Client: The target is a CRM domain-containing protein: MSQVRNDQTLSNEPRKNPKKKRFHRLKRRSSNLKPKIWIGKTGVTDALIEQLNKQLKSDKLVKVKTQKVAIANKDLLEITKIVAVATKSSIVDVRGSTFTLYKPKTSTGNKKSTK

The starting minibinder is: SEMREYMEQLWEVLKEVFKVPPEDEARLDRMMRRAQREAKNELELFRKMMRIIIEYDREQQAKRRANQ

Backbone model:
Amino acid sequence: MSQVRNDQTLSNEPRKNPKKKRFHRLKRRSSNLKPKIWIGKTGVTDALIEQLNKQLKSDKLVKVKTQKVAIANKDLLEITKIVAVATKSSIVDVRGSTFTLYKPKTSTGNKKSTK
Amino acid sequence: SEMREYMEQLWEVLKEVFKVPPEDEARLDRMMRRAQREAKNELELFRKMMRIIIEYDREQQAKRRANQ
Repeated sequence: MSQVRNDQTLSNEPRKNPKKKRFHRLKRRSSNLKPKIWIGKTGVTDALIEQLNKQLKSDKLVKVKTQKVAIANKDLLEITKIVAVATKSSIVDVRGSTFTLYKPKTSTGNKKSTK
Repeated sequence: SEMREYMEQLWEVLKEVFKVPPEDEARLDRMMRRAQREAKNELELFRKMMRIIIEYDREQQAKRRANQ
């Protein structure tokens, strides 16, 4: 089987990788996602992180809506960085008053529970 | 080491977001280390970390107003 055929030999191209395609797909999905978790005046609390960890384990891709004054008037990107590290998740999208996090499947999860 | 790694990562992000200058880092790092010894689980440590950084921020804002 010849490697001269097109697509099969593109694996060594540095700018084309499957992670970029998955990220683009996740970002597009984020646009249609409804927020499931809200950050209000109390800001980023341990209860919020616990709630978000459970939701990410179940749904993997979770949109969060924030109020402007969630943490000492830090902007949305700064809040997103804190929450992403705290939940061990990746930032998919940050816009308006929302951000979307993604956590890969297969963590030390029990059965998912949905409500 | 996984809990330590991620909590240290979070602490560095907090110092960055709150723009902690080098002159204050050693003091805050000592408070963080004490919190690590006192906290019995991740959520308690997270709560203590947030308290440290938010109280620091309030102190800095008060200094800023006094210097106006």

Consultant: Every structure and binding effect here is a computational prediction, with no experimental measurement behind it.

Client: What happens to affinity when the binder's isoleucine 54 changes to leucine?

Consultant: Predicted affinity rises, and this mutant becomes the incumbent, the design that further substitutions build on. Position 54, in helix 3, has no stable contact with the target as either residue, so contacts don't explain the gain.

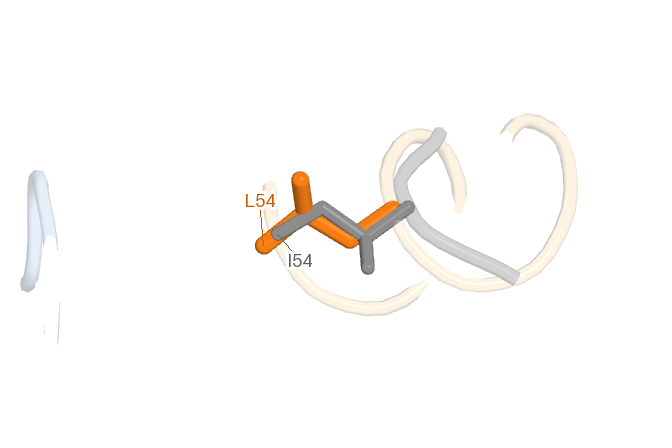
Isoleucine 54 to leucine, with the old side chain gray and the new one orange; target residues, blue in close-ups, are too distant to appear. These views use one predicted model apiece and draw its polar contacts as dashes; the text follows the consensus of the predictions, so the two can differ.

Client: Would tyrosine 6 to aspartate, together with leucine 43 to alanine, strengthen the binder's grip?

Consultant: No, the modelled grip weakens. In helix 1, the binder's Tyr6 hydrogen-bonds to the backbone of target Val85 and Ala86 and rests against them and Lys88. Aspartate keeps only Lys88, adding a salt bridge. In helix 3, binder Leu43 covers target Asp46, Ile49 and Glu50, whereas alanine just grazes Asp46. The binder shifts, and its Phe46 loses target Ala86. The salt bridge apparently can't repay these losses, though either substitution could be responsible.

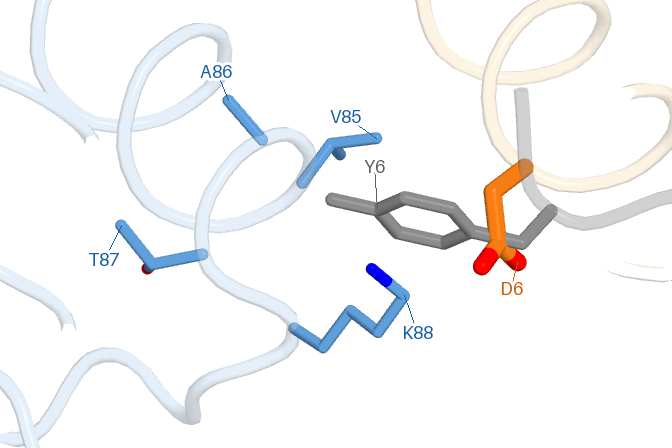
Tyrosine 6 to aspartate, beside target Val85, Ala86, Thr87 and Lys88.

Client: Does glutamate 42 to leucine hurt binding?

Consultant: Yes, it hurts predicted binding badly. The binder's Glu42, in helix 3, forms a salt bridge with target Lys88, and the mutant can't be placed reliably on the target. Leucine has no charge to offer the lysine, which suggests that this pairing helps anchor the binder.

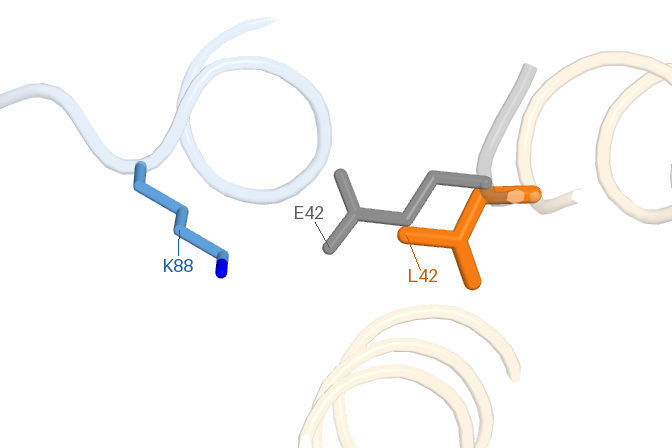
Glutamate 42 to leucine, with target Lys88.

Client: Any binding benefit from phenylalanine 18 to glutamine?

Consultant: None. It's a major predicted liability. The binder's Phe18, at the end of helix 1, lies against target Lys74, and with glutamine no convincing complex emerges. Lysine has a long hydrocarbon stem, which probably suits an aromatic ring better than a polar amide.

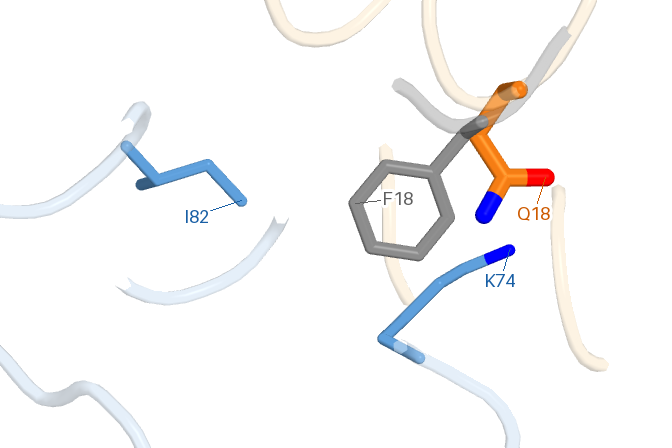
Phenylalanine 18 to glutamine, overlaid on the incumbent's pose near target Lys74 and Ile82.

Client: Good or bad for binding: leucine 10 to methionine?

Consultant: Very bad, by prediction. The binder's Leu10, in helix 1, nestles against target Val85 and Ala86, while the mutant's placement is uncertain. Methionine is also hydrophobic, so this patch may need leucine's shorter, branched shape.

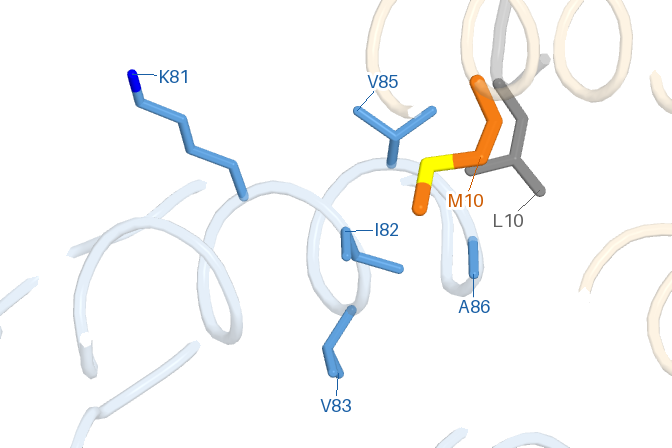
Leucine 10 to methionine, superimposed on the incumbent's pose by target Ile82, Val85 and Ala86.

Client: What happens to affinity with valine 13 to isoleucine plus leucine 43 to tyrosine?

Consultant: Computed affinity falls sharply. The binder's Val13, in helix 1, only brushes target Val85, while its Leu43 sits on target Asp46, Ile49 and Glu50. With both enlarged, the binder finds no dependable position. Crowding is plausible, but I can't assign it to either site.

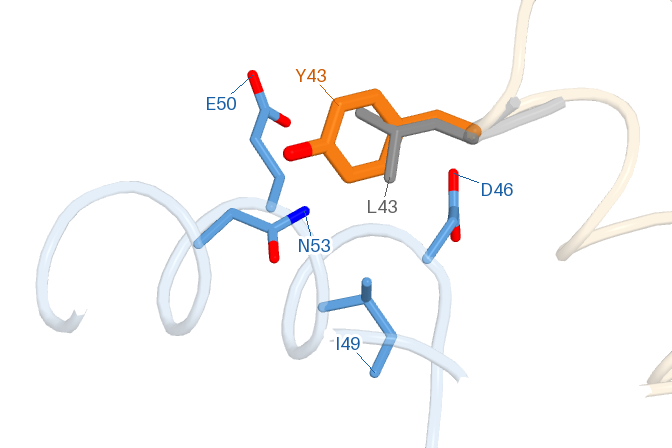
Leucine 43 to tyrosine, overlaid on the incumbent's pose with target Asp46, Ile49, Glu50 and Asn53.

Client: Would arginine 47 to histidine strengthen the grip?

Consultant: No, the predicted grip is much weaker. In helix 3, the binder's Arg47 lies along target Asp46 and forms a salt bridge with it. Histidine hardly reaches that aspartate. It is shorter and mostly uncharged, so both reach and charge may matter.

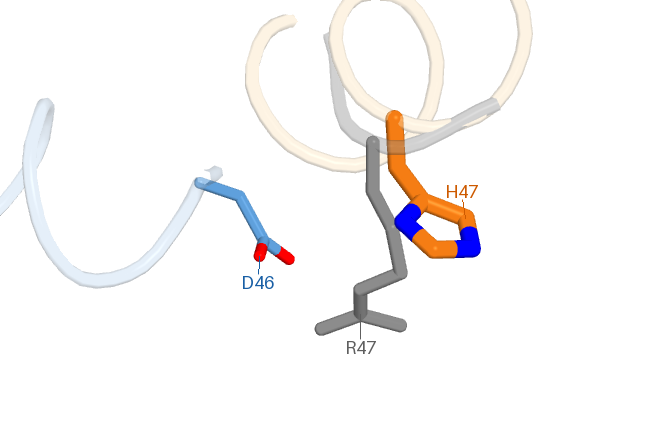
Arginine 47 to histidine, next to target Asp46.

Client: Does phenylalanine 46 to tyrosine hurt binding?

Consultant: Yes, modelled binding suffers severely. The binder's Phe46, in helix 3, fits among target Val44, Thr45, Asp46, Ile49 and Ala86. Tyrosine adds only a hydroxyl, yet leaves the binding arrangement unresolved. This largely nonpolar site may lack the room or a hydrogen-bond partner for it.

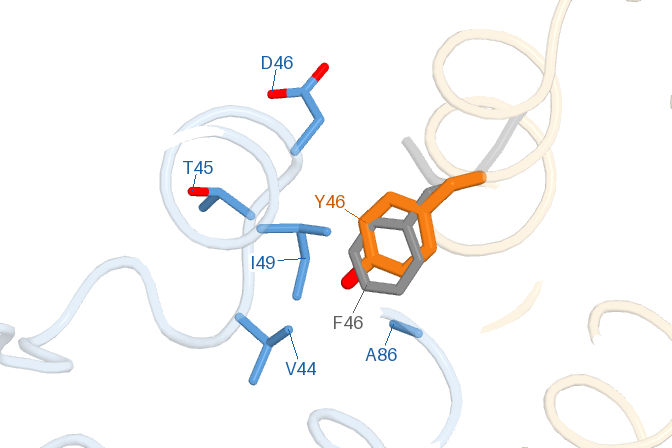
Phenylalanine 46 to tyrosine, among target Val44, Thr45, Asp46, Ile49 and Ala86.

Client: Any benefit from glutamate 12 to asparagine with leucine 54 to methionine?

Consultant: Yes, a predicted benefit, and both pass into the new incumbent. Neither binder position, 12 in helix 1 or 54 in helix 3, touches the target consistently before or after. The effect may be indirect, and neither substitution can take the credit alone.

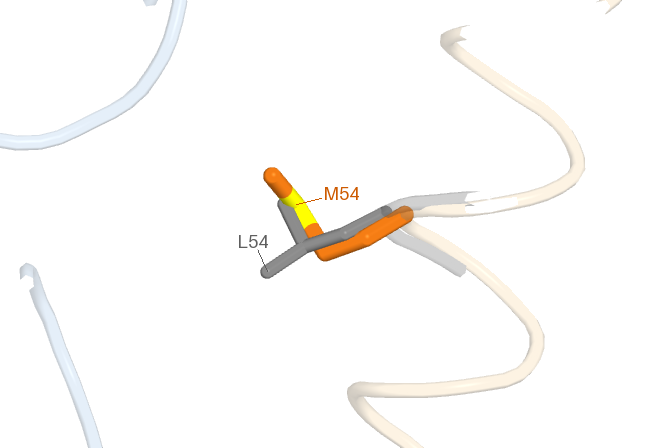
Leucine 54 to methionine, with no target residue near enough to show.

Client: Good or bad for binding: glutamate 42 to leucine with leucine 43 to threonine?

Consultant: Predicted to be very bad. In the incumbent, Glu42 pairs with target Lys88, and Leu43 meets target Asp46, Ile49 and Glu50. The mutant has no trustworthy docked position. Leucine at 42 is already very damaging by itself in the earlier mutant, so this says little about threonine.

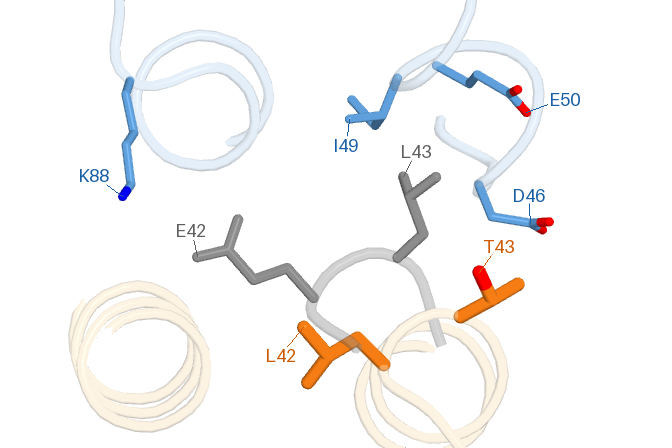
Glutamate 42 to leucine and leucine 43 to threonine, with target Asp46, Ile49, Glu50 and Lys88.

Client: What happens to affinity when phenylalanine 46 to isoleucine and arginine 47 to tyrosine come together?

Consultant: Expected affinity drops steeply. The binder's Phe46 fills the site between target Val44, Ile49 and Ala86, and its Arg47 touches target Asp46, though without a salt bridge in this incumbent. Where the mutant sits is unclear. Isoleucine may underfill the ring's space, and tyrosine lacks arginine's charge, but their effects can't be separated.

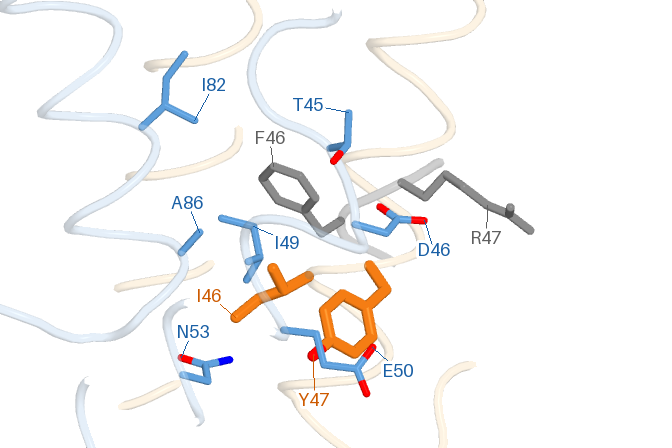
Phenylalanine 46 to isoleucine and arginine 47 to tyrosine, near target residues including Asp46, Ile49 and Ala86.

Client: Would leucine 43 to lysine tighten the binder's hold?

Consultant: No, the computed hold loosens. Lysine keeps the contact with target Asp46 and makes a salt bridge to Glu50, but gives up Ile49. Elsewhere, binder Gln9 gains target Val85, while binder Phe46 loses target Ala86. I infer that hydrophobic packing here is worth more than an added charge pair, despite the acidic neighbours.

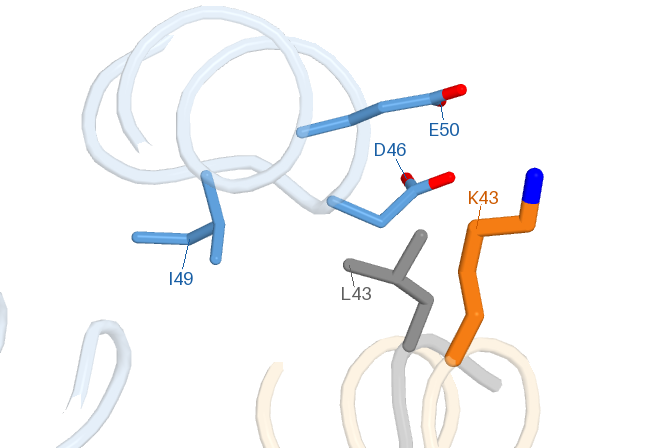
Leucine 43 to lysine, facing target Asp46, Ile49 and Glu50.

Client: Does leucine 14 to tryptophan, with aspartate 57 to lysine, hurt binding?

Consultant: Yes, the predicted harm is large. The binder's Leu14, in helix 1, rests on target Ile82, and its Asp57, in helix 3, skims target Ala72 and Lys74. The mutant yields no credible complex. Tryptophan could be too bulky, or the new lysine could repel target Lys74, or both.

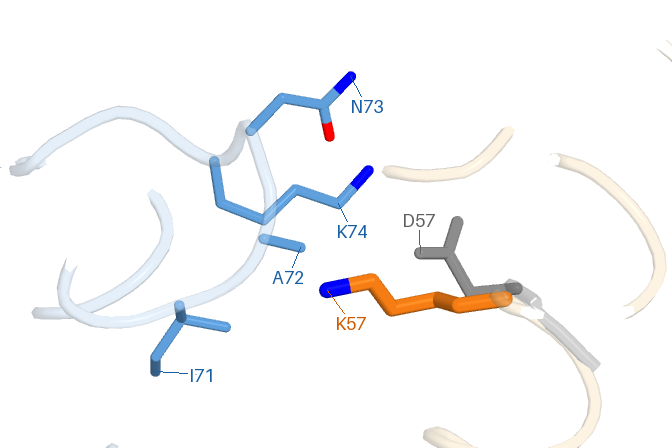
Aspartate 57 to lysine, overlaid on the incumbent's pose beside target Ile71, Ala72, Asn73 and Lys74.

Client: Any benefit from glutamine 9 to threonine alongside leucine 43 to lysine?

Consultant: None. The pair is a serious modelled liability. Binder position 9, in helix 1, makes only glancing contact with target Val85 either way. Binder Lys43 again trades target Ile49 for a salt bridge to Glu50, and binder Phe46 again loses target Ala86. The drop exceeds that for lysine alone, so threonine seems to add a cost that the contacts don't reveal.

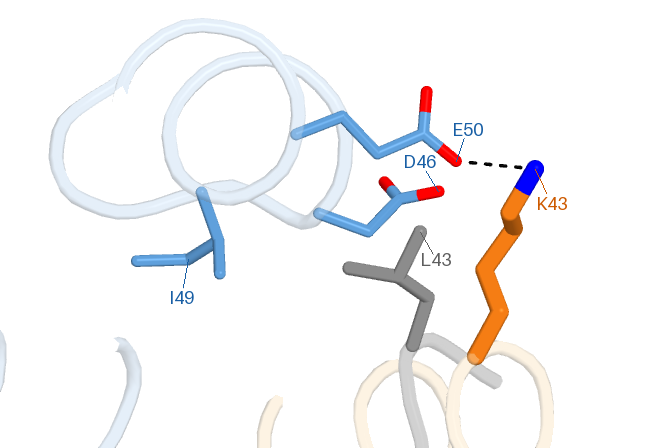
Leucine 43 to lysine, with target Asp46, Ile49 and Glu50.

Client: Good or bad for binding: arginine 47 to asparagine?

Consultant: Very bad in the prediction. Asparagine touches target Asp46 just as arginine does, and the binder's Gln9 and Phe18 even gain contact with target Val85 and Ile71, respectively. Contacts therefore don't account for the loss. Taken with the histidine mutant, it suggests that a long, positive side chain matters here even without a steady salt bridge.

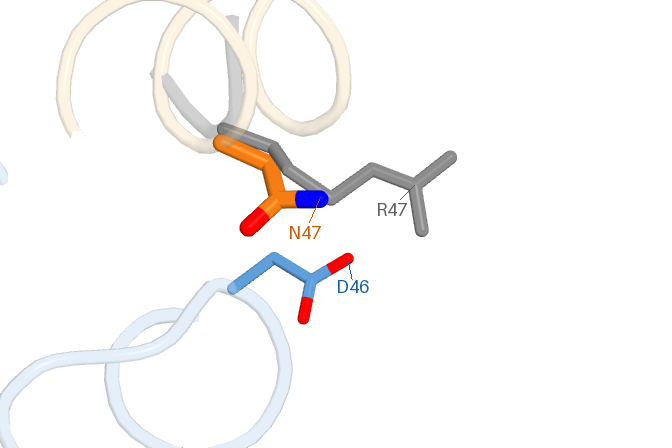
Arginine 47 to asparagine, beside target Asp46.

Client: What happens to affinity with methionine 7 to arginine?

Consultant: Predicted affinity rises, making this mutant the incumbent. Neither side chain at this helix 1 position holds a contact with the target. Elsewhere, binder Glu16 gains a salt bridge to target Lys81, and binder Leu10 lets go of target Ala86. The helix may settle a little differently, with the new bridge supplying the gain.

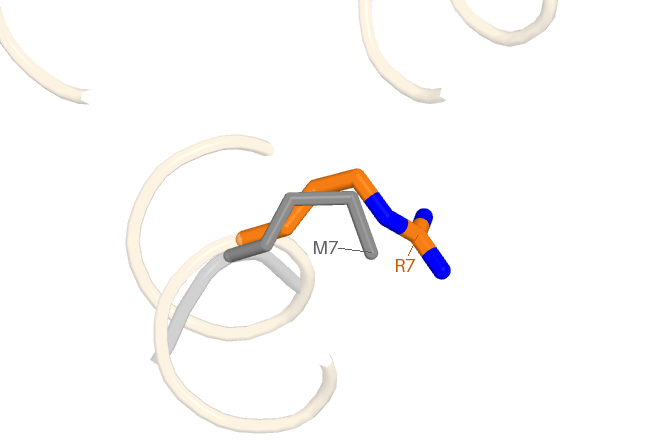
Methionine 7 to arginine, with no target residue within drawing range.

Client: Would leucine 14 to tyrosine strengthen the grip?

Consultant: No, modelled binding stays roughly where it is, so the incumbent keeps leucine. Tyrosine preserves the contact with target Ile82, and binder Met50 now leans on target Val44. Position 14 seems to accept an aromatic ring without profiting from it, so size alone is a doubtful explanation for the earlier mutant containing tryptophan.

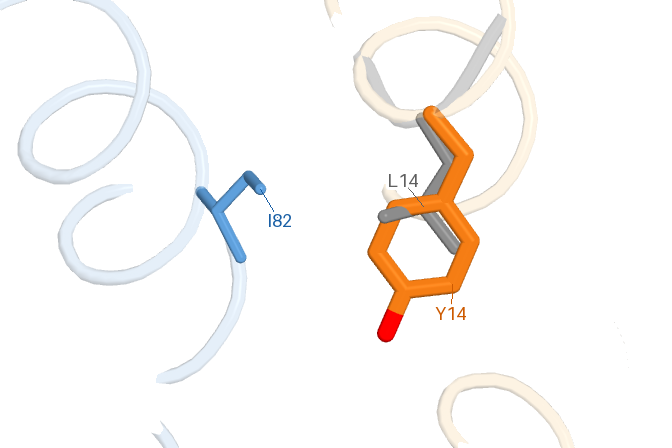
Leucine 14 to tyrosine by target Ile82, with the incumbent overlaid on the mutant's pose.

Client: Does methionine 50 to leucine hurt binding?

Consultant: No, predicted binding is essentially unchanged, and the incumbent stays. The binder's Met50, in helix 3, lightly touches target Val44 and Ile82. Leucine brushes only Val44, and binder Leu43 loses target Asp46. These contacts appear to contribute little.

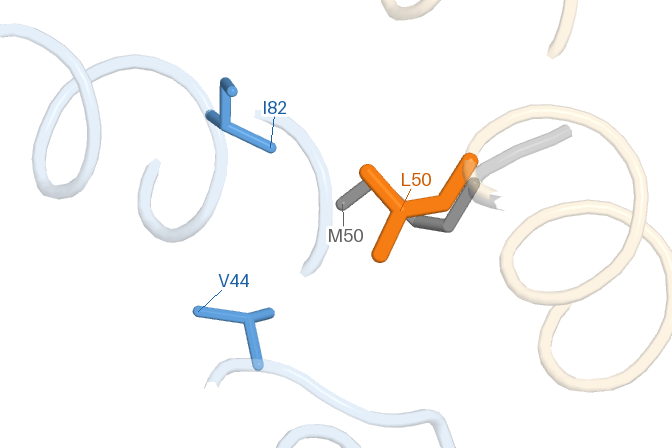
Methionine 50 to leucine, near target Val44 and Ile82.

Client: Which design is best overall?

Consultant: The incumbent, which is predicted to bind far better than the start. It carries methionine 7 to arginine, glutamate 12 to asparagine and isoleucine 54 to methionine, by way of leucine. Its complex is modelled with confidence, and its sequence is: SEMREYREQLWNVLKEVFKVPPEDEARLDRMMRRAQREAKNELELFRKMMRIIMEYDREQQAKRRANQ

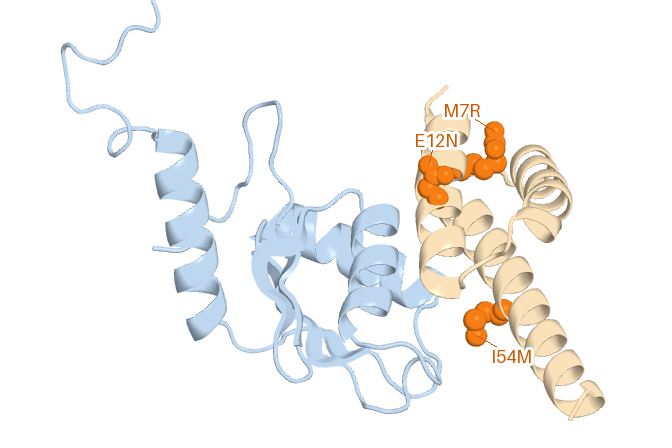
The whole final complex, with the target pale blue, the binder pale orange and the side chains that differ from the start as orange spheres.

Client: What does this target want from a binder?

Consultant: The predictions favor a closely fitted hydrophobic centre with complementary charges around it. On the binder's helix 3, that means phenylalanine at 46, among target Val44, Ile49 and Ala86, and leucine at 43, against target Ile49. Beside them, they favor glutamate at 42 for target Lys88 and arginine at 47 for target Asp46.

On helix 1, they favor leucine at 10 against target Val85 and phenylalanine at 18 against target Lys74. Binder Tyr6 hydrogen-bonds to the backbone of target Ala86 and looks worth keeping, though no mutant isolates it. The binder's Val13 and Val17 extend the packing over target Ile82, while its Glu16 and Lys19 pair with target Lys81 and Glu78; those roles rest on the modelled structure alone. There is some freedom at binder position 14, which takes leucine or tyrosine, and at 50, which takes methionine or leucine.

The predictions disfavor adding polarity at binder positions 18 and 46, trading the packing at 43 for a salt bridge, and removing the charge at 42 or 47. Even a mild change, such as methionine at 10, can be costly. Every computed gain comes from positions without steady target contact, so the favored approach is to preserve the binding face and vary the residues around it.